# Designing a minibinder for an FBD domain-containing protein

The target is an FBD domain-containing protein from *Mikania micrantha*.

Target sequence: MRYNPNEAISQTAKKLFDVQDYSYVKLDHLNELEITNFSNMKPVMNFLKLLLSKSSMLKKVRVVINGVMLHELPASLDHLKHLHLEICLMEQDEISSALCMIRSSPVLKKIVFKMYNKKLPVRRTPNNFLDLENYSDLKLDHLETLEIEMFSKSPLVMDFVKLVMAKAPVLKKVRIQLRGGVSVDEELKMLRSLVLLPFRRASPYAKLVVERYN

Starting binder sequence: MSKKERIKALKEFFIELYLNGKISEDFMKKKLKALEKIEKSDAEKFTQVIDFLDGGKALISLEED

Predicted structure:
Amino acid sequence: MRYNPNEAISQTAKKLFDVQDYSYVKLDHLNELEITNFSNMKPVMNFLKLLLSKSSMLKKVRVVINGVMLHELPASLDHLKHLHLEICLMEQDEISSALCMIRSSPVLKKIVFKMYNKKLPVRRTPNNFLDLENYSDLKLDHLETLEIEMFSKSPLVMDFVKLVMAKAPVLKKVRIQLRGGVSVDEELKMLRSLVLLPFRRASPYAKLVVERYN
Amino acid sequence: MSKKERIKALKEFFIELYLNGKISEDFMKKKLKALEKIEKSDAEKFTQVIDFLDGGKALISLEED
């Protein structure tokens, strides 16, 4: 079931609460979870945590991260192989929350970031928010694919891509789909950062695939 | 952004990688040839694949040093 981001999150959450009234069918079949327009509202966060803690069979999760600070999950997502996250370009808390979900998911095979803009930019500080040493214990032992959709240059997303490339020993593909309107100059700056400038890679054989939308 | 402008920029990028010792001459020539085929085609979209196996060992070695 697919909803408009701004309208769908309330309907999705309400339907799942209503499913407790009609109990067995939807919980028994919940292999995929999609939450759009996920705001920093406690009831929505508590509902997400409850769903994740009770959904041991989840294989795919798609979540829009919007101003959310997620420090830990109550349970490991031991079957989660595919994680789709829609993420704001300028929000360190949202990338940190994404990393919390990734850290809880030991068998991840594929990560997709879809980038979007939702608010006025705040200049990213050089910082401890995505300090790579805070993620030195991150293990992506099964990760084969990282995809960034609707890419627009963001220091935080570039740091994340490099972190994944440094921590995923069986990584086969990094796919970057450029947002419409990304200039050739921006494309070249991204390519130079990932290809020309040196950084540590756990899988020397990964392919970098760069596409343009439209 | 025109297909032609993007192809011109990517050709210059691969030449830059070769001149900086990041890729072999053979890898550069393969990429330039592939870009020329795409330029002559009617295809409006194309995917750029960078295979770290050919030139990426040099880039990764610079990172590890």

All structures and binding outcomes here are computed predictions, not laboratory measurements.

## Round 1

For this binder, mutating leucine 17 to aspartate and lysine 57 to glycine is predicted to hinder binding. Leu17, in the binder's first helix, rests against target Val195 and Leu196, while Lys57, in its second strand, has no stable partner. The variant cannot be placed reliably on the target. A charge beside hydrophobic residues could be responsible, as could a strand loosened by glycine. The starting design remains the baseline.

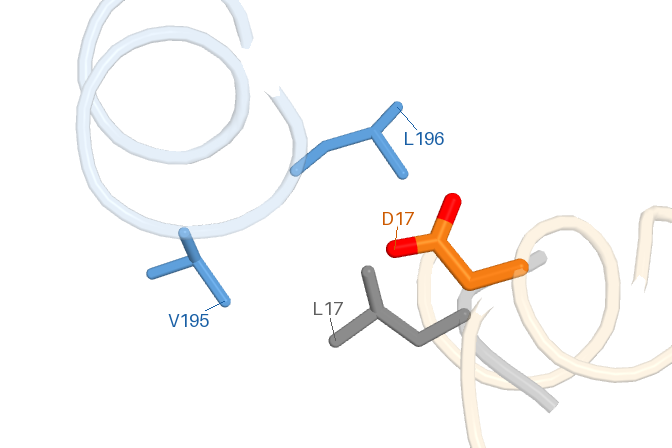
Leucine 17 to aspartate, overlaid on the earlier pose, with the old side chain gray, the new one orange, and target Val195 and Leu196 blue. Only one of the repeated predictions is pictured each time, with dashes for its possible hydrogen bonds; the discussion ignores those that don't recur across predictions.

## Round 2

With valine 49 to isoleucine, leucine 59 to alanine and glutamate 63 to lysine in place, the binder roughly matches the baseline in predicted binding. In its first strand, Ile49 keeps valine's contacts with target Lys207 and Val209, as suits a similar branched side chain. Second-strand positions 59 and 63 make no lasting target contact before or after. The mutations are not kept.

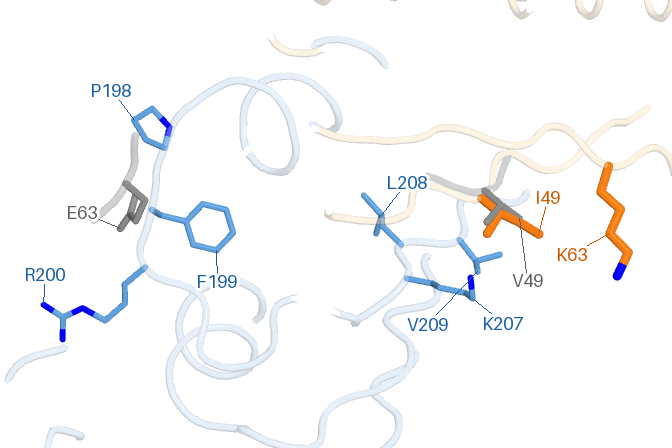
Valine 49 to isoleucine and glutamate 63 to lysine, with target Phe199, Arg200, Lys207 and Val209.

## Round 3

With phenylalanine 13 to isoleucine and isoleucine 50 to tyrosine, the modelled binder appears to underperform the baseline. Binder Phe13 lies against the target helix at Leu188, Leu191, Arg192 and Val195, and binder Ile50 meets target Val195 and Leu208. No dependable pose emerges. Shrinking one side chain while enlarging the other may spoil the hydrophobic fit, and both mutations are dropped.

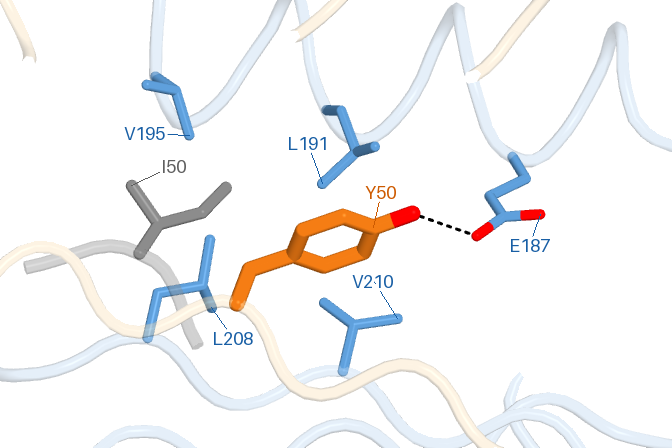
Isoleucine 50 to tyrosine, with target Leu191, Val195 and Leu208.

## Round 4

The variant carrying lysine 22 to isoleucine, aspartate 51 to glutamate and glutamate 63 to leucine comes out behind the baseline in predicted affinity. The binder's loop residue Lys22 touches target Leu196, and its Asp51 forms a salt bridge with target Lys207. Glutamate preserves the charge but adds length, possibly misaligning that pair. The variant's placement is uncertain, leaving the cause unresolved. The baseline stands.

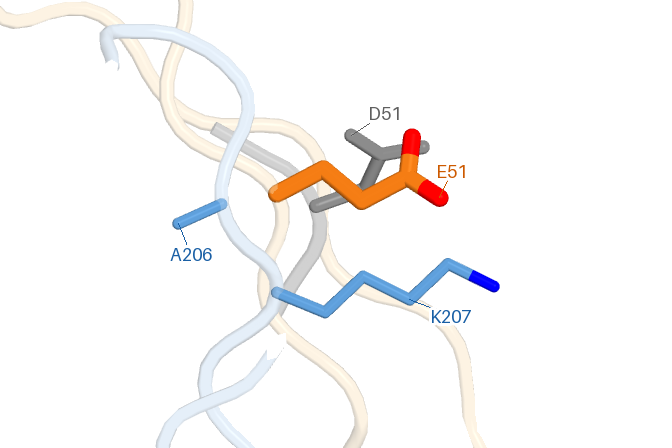
Aspartate 51 to glutamate, with target Ala206 and Lys207.

## Round 5

Mutating phenylalanine 13 to glutamate, isoleucine 50 to alanine and aspartate 51 to glutamate may, by prediction, render the binder less potent than the baseline. There is no trustworthy pose to inspect. Plausibly, Glu13 brings charge against target Leu188 and Leu191, while Ala50 is too short to fill the space by target Leu208. Nothing carries forward.

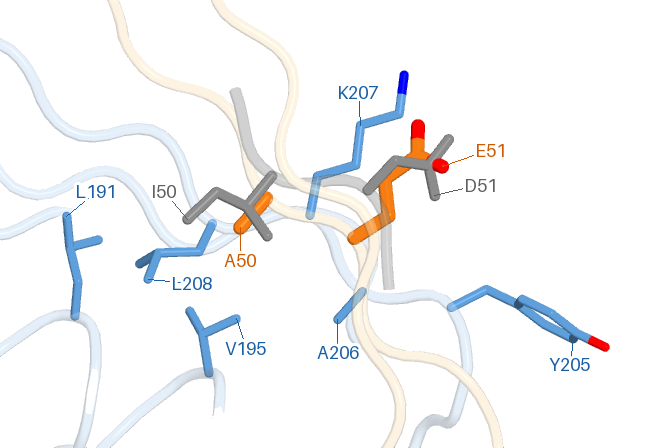
Isoleucine 50 to alanine and aspartate 51 to glutamate, with target Val195, Lys207 and Leu208.

## Round 6

Phenylalanine 52 to lysine versus the baseline: the predicted advantage goes to the baseline, which is retained. From the binder's first strand, Phe52 nestles among target Met165, Arg201, Ala206 and Leu208. With lysine, the binder finds no well-defined position. This lone mutation suggests that the ring matters: lysine offers less flat, nonpolar surface and brings a positive charge toward target Arg201.

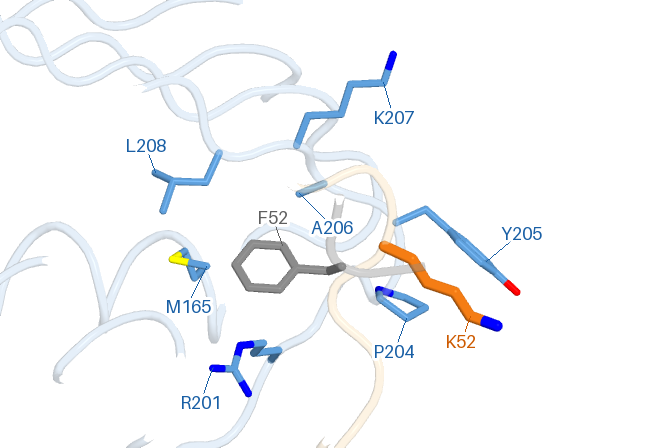
Phenylalanine 52 to lysine, with target Met165, Arg201, Ala206 and Leu208.

## Round 7

For this binder, combining phenylalanine 13 to tyrosine, leucine 53 to phenylalanine and glutamate 63 to glutamine is expected to hinder binding. Tyrosine adds a hydroxyl at a largely nonpolar site, and a ring replacing Leu53 could crowd its target partner, Tyr205. Either might explain why the pose becomes uncertain. The baseline is unchanged.

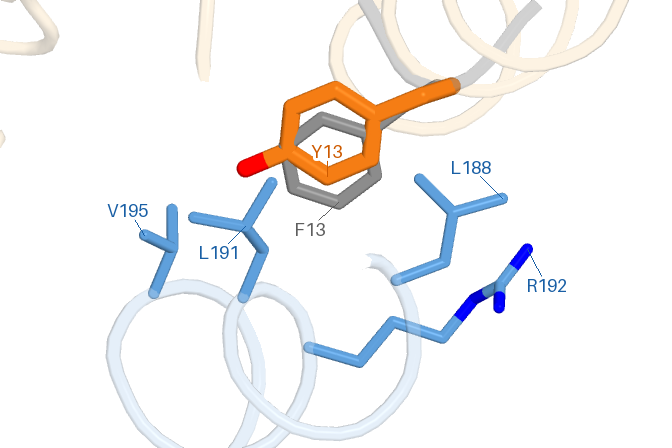
Phenylalanine 13 to tyrosine, with target Leu188, Leu191, Arg192 and Val195.

## Round 8

With threonine 47 to isoleucine and valine 49 to isoleucine in place, the binder underperforms the baseline in the prediction. Thr47, in its first strand, lies against target Glu211; the variant has no reliable placement. Ile49 is tolerated in round 2, so suspicion falls on Ile47 or the combination, without proof. Neither is kept.

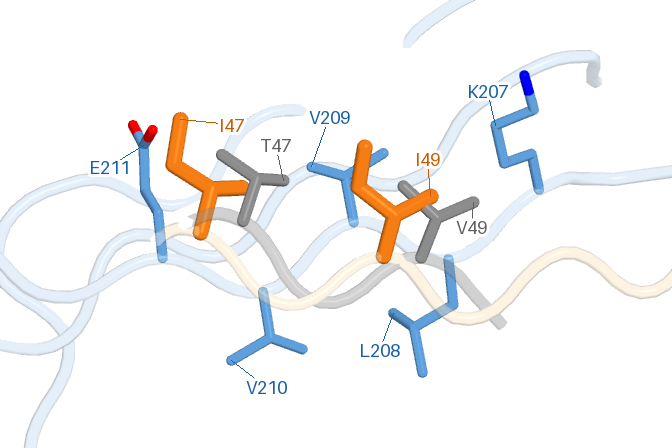
Threonine 47 and valine 49 to isoleucine, with target Lys207, Val209 and Glu211.

## Round 9

With threonine 47 to leucine, leucine 59 to glutamate and glutamate 63 to aspartate, the modelled binder appears to match the baseline. Leu47 loses touch with target Glu211, and binder positions 59 and 63 stay disengaged. The pose shifts: binder Phe13 reaches target Leu196, but Ile50 loses its packing against target Val195 and Leu208, and Phe52 leaves target Ala206. These contacts do not readily explain a tie. The baseline stays.

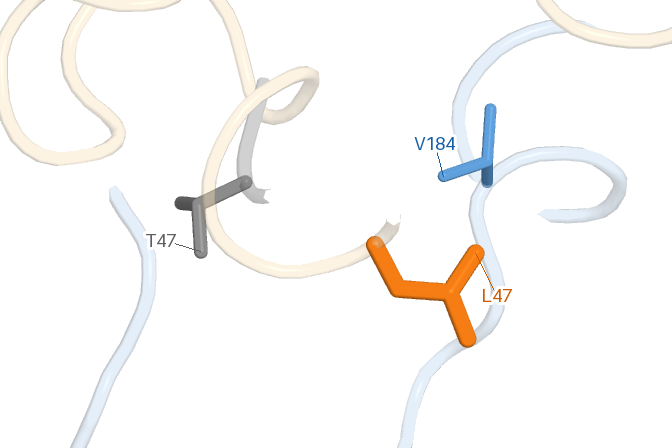
Threonine 47 to leucine, with the old binder overlaid on the new pose and target Val184 shown.

## Round 10

The variant with phenylalanine 13 to valine, phenylalanine 52 to isoleucine and leucine 62 to isoleucine comes out behind the baseline in computed affinity. Binder Leu62 has no stable target partner, whereas both rings are well surrounded. Smaller, branched replacements may leave gaps despite being hydrophobic, though the pose is too uncertain to confirm this. The variant is discarded.

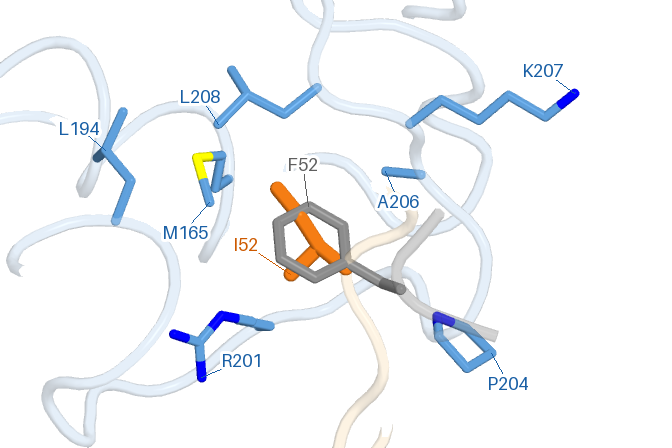
Phenylalanine 52 to isoleucine, with target Met165, Arg201 and Leu208.

## Round 11

Mutating valine 49 to isoleucine and phenylalanine 52 to serine is predicted to render the binder less potent than the baseline. No convincing bound arrangement emerges. Small, polar serine probably cannot replace the ring against target Met165 and Leu208, a reading consistent with round 6. Both mutations are set aside.

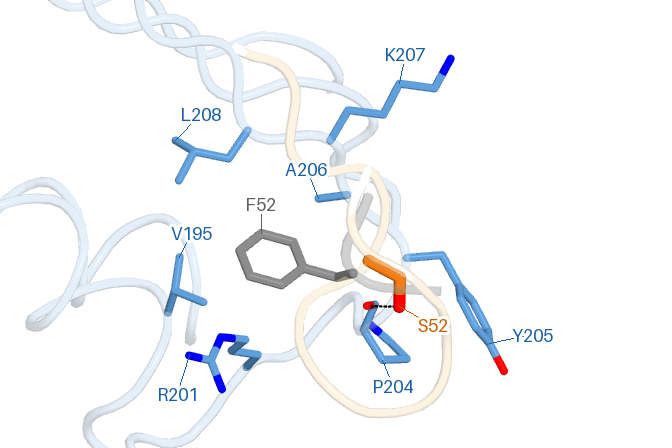
Phenylalanine 52 to serine, with target Arg201, Ala206 and Leu208.

## Round 12

Serine 2 to methionine versus the baseline: the predicted advantage goes to the variant. At the start of the binder's first helix, Ser2 makes no lasting contact, whereas Met2 reaches target Arg212. Long, flexible methionine may suit arginine's hydrocarbon stem. Binder Glu5 also meets target Val184, and binder Phe52 replaces Ile50 against target Val195. Met2 joins the baseline.

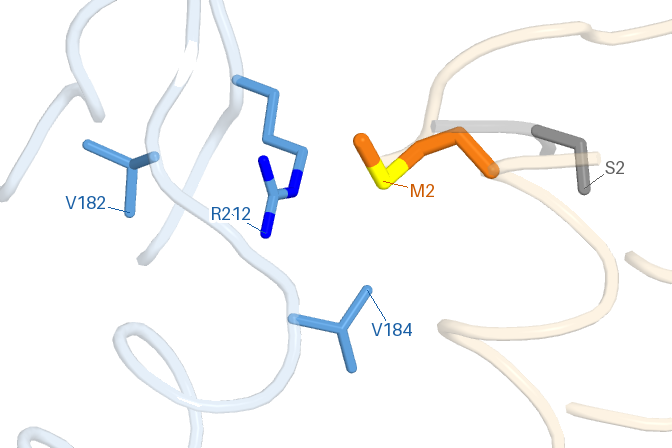
Serine 2 to methionine, with target Val182, Val184 and Arg212.

## Round 13

For this binder, mutating arginine 6 to glutamine and aspartate 51 to glycine hinders predicted binding. In its first helix, Arg6 forms a salt bridge with target Glu187 and leans on target Val184 and Arg212, despite the latter's like charge. Gln6 offers only a hydrogen bond to Glu187. Binder Asp51 rests against target Lys207, which Gly51 merely grazes.

Binder Gln48 gains a hydrogen bond to target Glu187, while binder Lys45 loses one to target Asn214. Lost charge pairing and packing probably outweigh any relief from repulsion. The baseline holds.

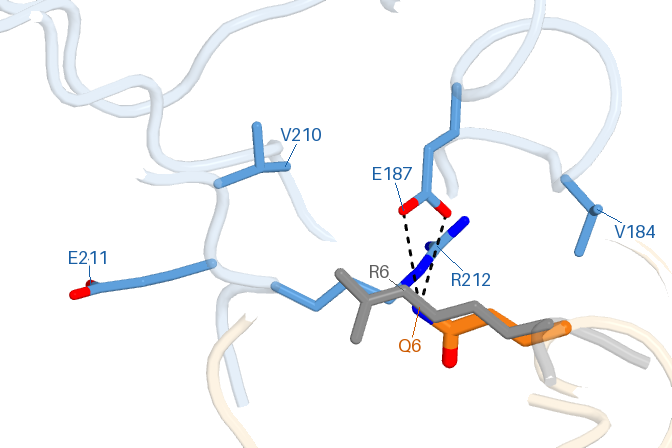
Arginine 6 to glutamine, with target Val184, Glu187 and Arg212.

## Round 14

With glutamine 48 to leucine and glutamate 63 to aspartate in place, the binder is predicted to outperform the baseline. In its first strand, Leu48 keeps the backbone hydrogen bond to target Val210 and adds a hydrophobic contact with target Leu191. Asp63 remains disengaged. Binder Asp54 takes over from Leu53 against target Tyr205, adding a hydrogen bond, while binder Leu17 leaves target Val195.

The leucine pairing is a plausible explanation, but neither mutation is tested alone. Both carry forward.

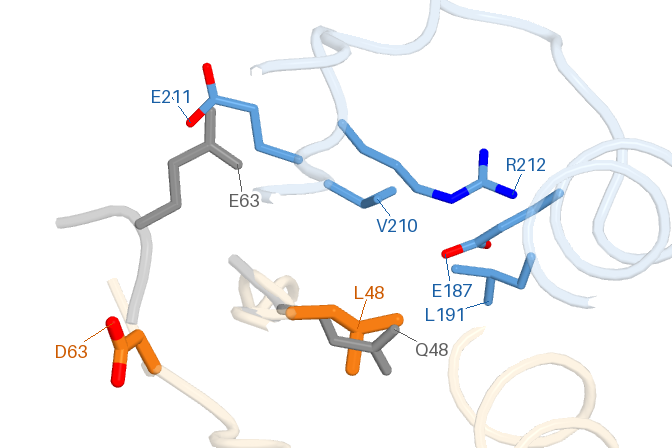
Glutamine 48 to leucine and glutamate 63 to aspartate, with target Leu191 and Val210.

## Round 15

With phenylalanine 13 to tryptophan, the modelled binder appears to underperform the baseline by a wide margin. Trp13 still meets target Leu188, Leu191, Arg192 and Val195, but the pose shifts. Binder Asn20 and Lys22 leave target Leu196, and binder Thr47 leaves target Glu211. Second-strand Leu59 and Ser61 now form backbone hydrogen bonds with target Leu208 and Val210, the first strand's partners in the baseline. The larger ring seemingly fits only by rearranging the interface. Phe13 stays.

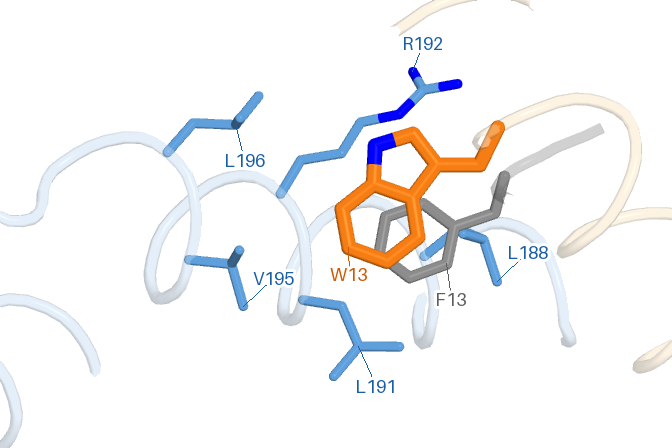
Phenylalanine 13 to tryptophan, with target Leu188, Leu191, Arg192 and Val195.

## Round 16

The computed affinity of the leucine 53 to alanine variant comes out behind the baseline's. At the end of the binder's first strand, Leu53 only brushes target Pro204, while Ala53 settles against target Tyr205. Nearby, binder Asp51 trades its salt bridge with target Lys207 for simple contact, so the cost may be indirect. Leu53 is retained.

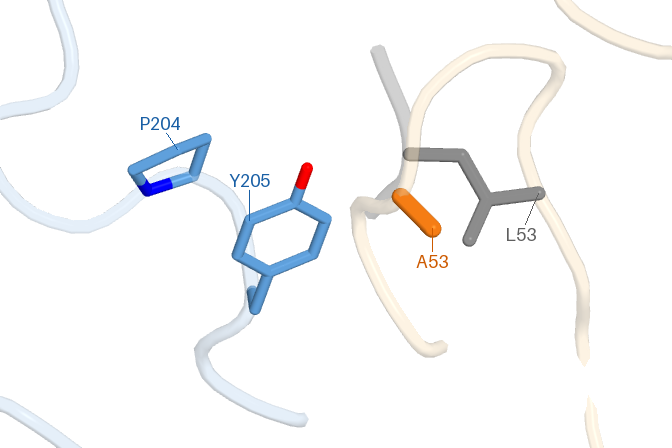
Leucine 53 to alanine, with target Pro204 and Tyr205.

## Round 17

Mutating phenylalanine 14 to isoleucine, aspartate 54 to serine and glycine 55 to aspartate may, by prediction, render the binder more potent than the baseline. Its loop residue Ser54 stays against target Tyr205, exchanging aspartate's hydrogen bond there for a backbone one with target Pro204. Helix position 14 and loop position 55 make no stable target contact before or after.

Binder Phe52 gains contact with target Met165 and a backbone hydrogen bond to target Ala206, and binder Val49 meets target Lys207. Binder Ala9 and Lys22 release target Leu188 and Leu196, respectively. Longer backbone pairing may explain the gain, though no single mutation can be credited. All three are kept.

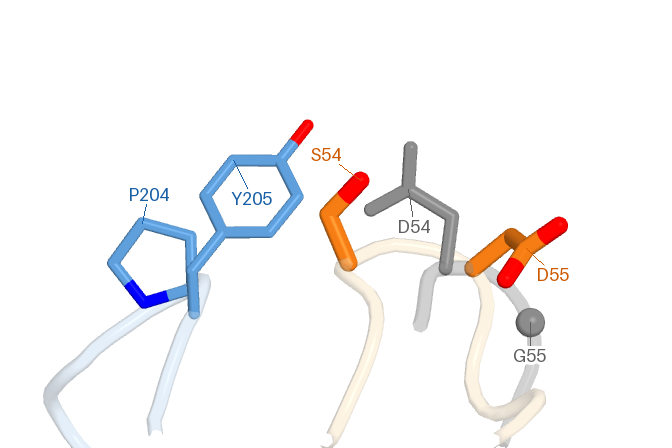
Aspartate 54 to serine and glycine 55 to aspartate, with target Pro204 and Tyr205.

## What this target wants

The best design carries Met2, Ile14, Leu48, Ser54, Asp55 and Asp63. Its interface is confidently modelled, and its predicted binding is far better than the starting binder's.

Final sequence: MMKKERIKALKEFIIELYLNGKISEDFMKKKLKALEKIEKSDAEKFTLVIDFLSDGKALISLDED

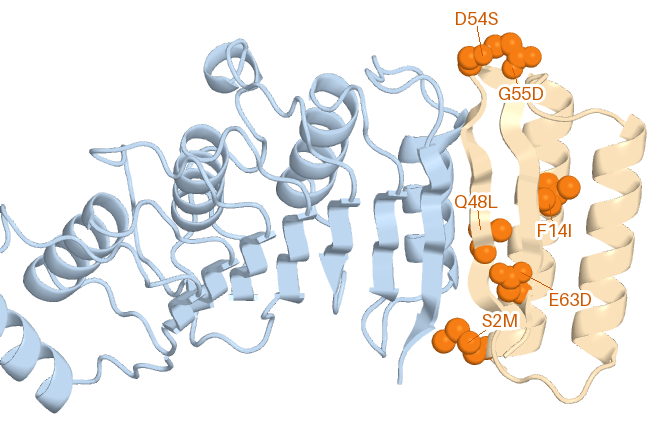
The final complex, with the target pale blue, the binder pale orange and side chains that differ from the start as orange spheres.

The predictions favor a binder that lays a helix against the target's helix and pairs a strand and loop with its backbone from Pro204 to Val210. They favor phenylalanine at binder positions 13 and 52, aliphatic side chains at 48 to 50, and methionine at 2 to reach target Arg212. Around this nonpolar center, they favor complementary charges: binder Arg6, Glu16 and Asp51 opposite target Glu187, Arg192 and Lys207.

Single mutations argue against tryptophan at binder position 13, lysine at 52 and alanine at 53. Combined mutations suggest, less firmly, avoiding smaller replacements for either ring, acidic residues at 13 or 17, and large size changes at 50.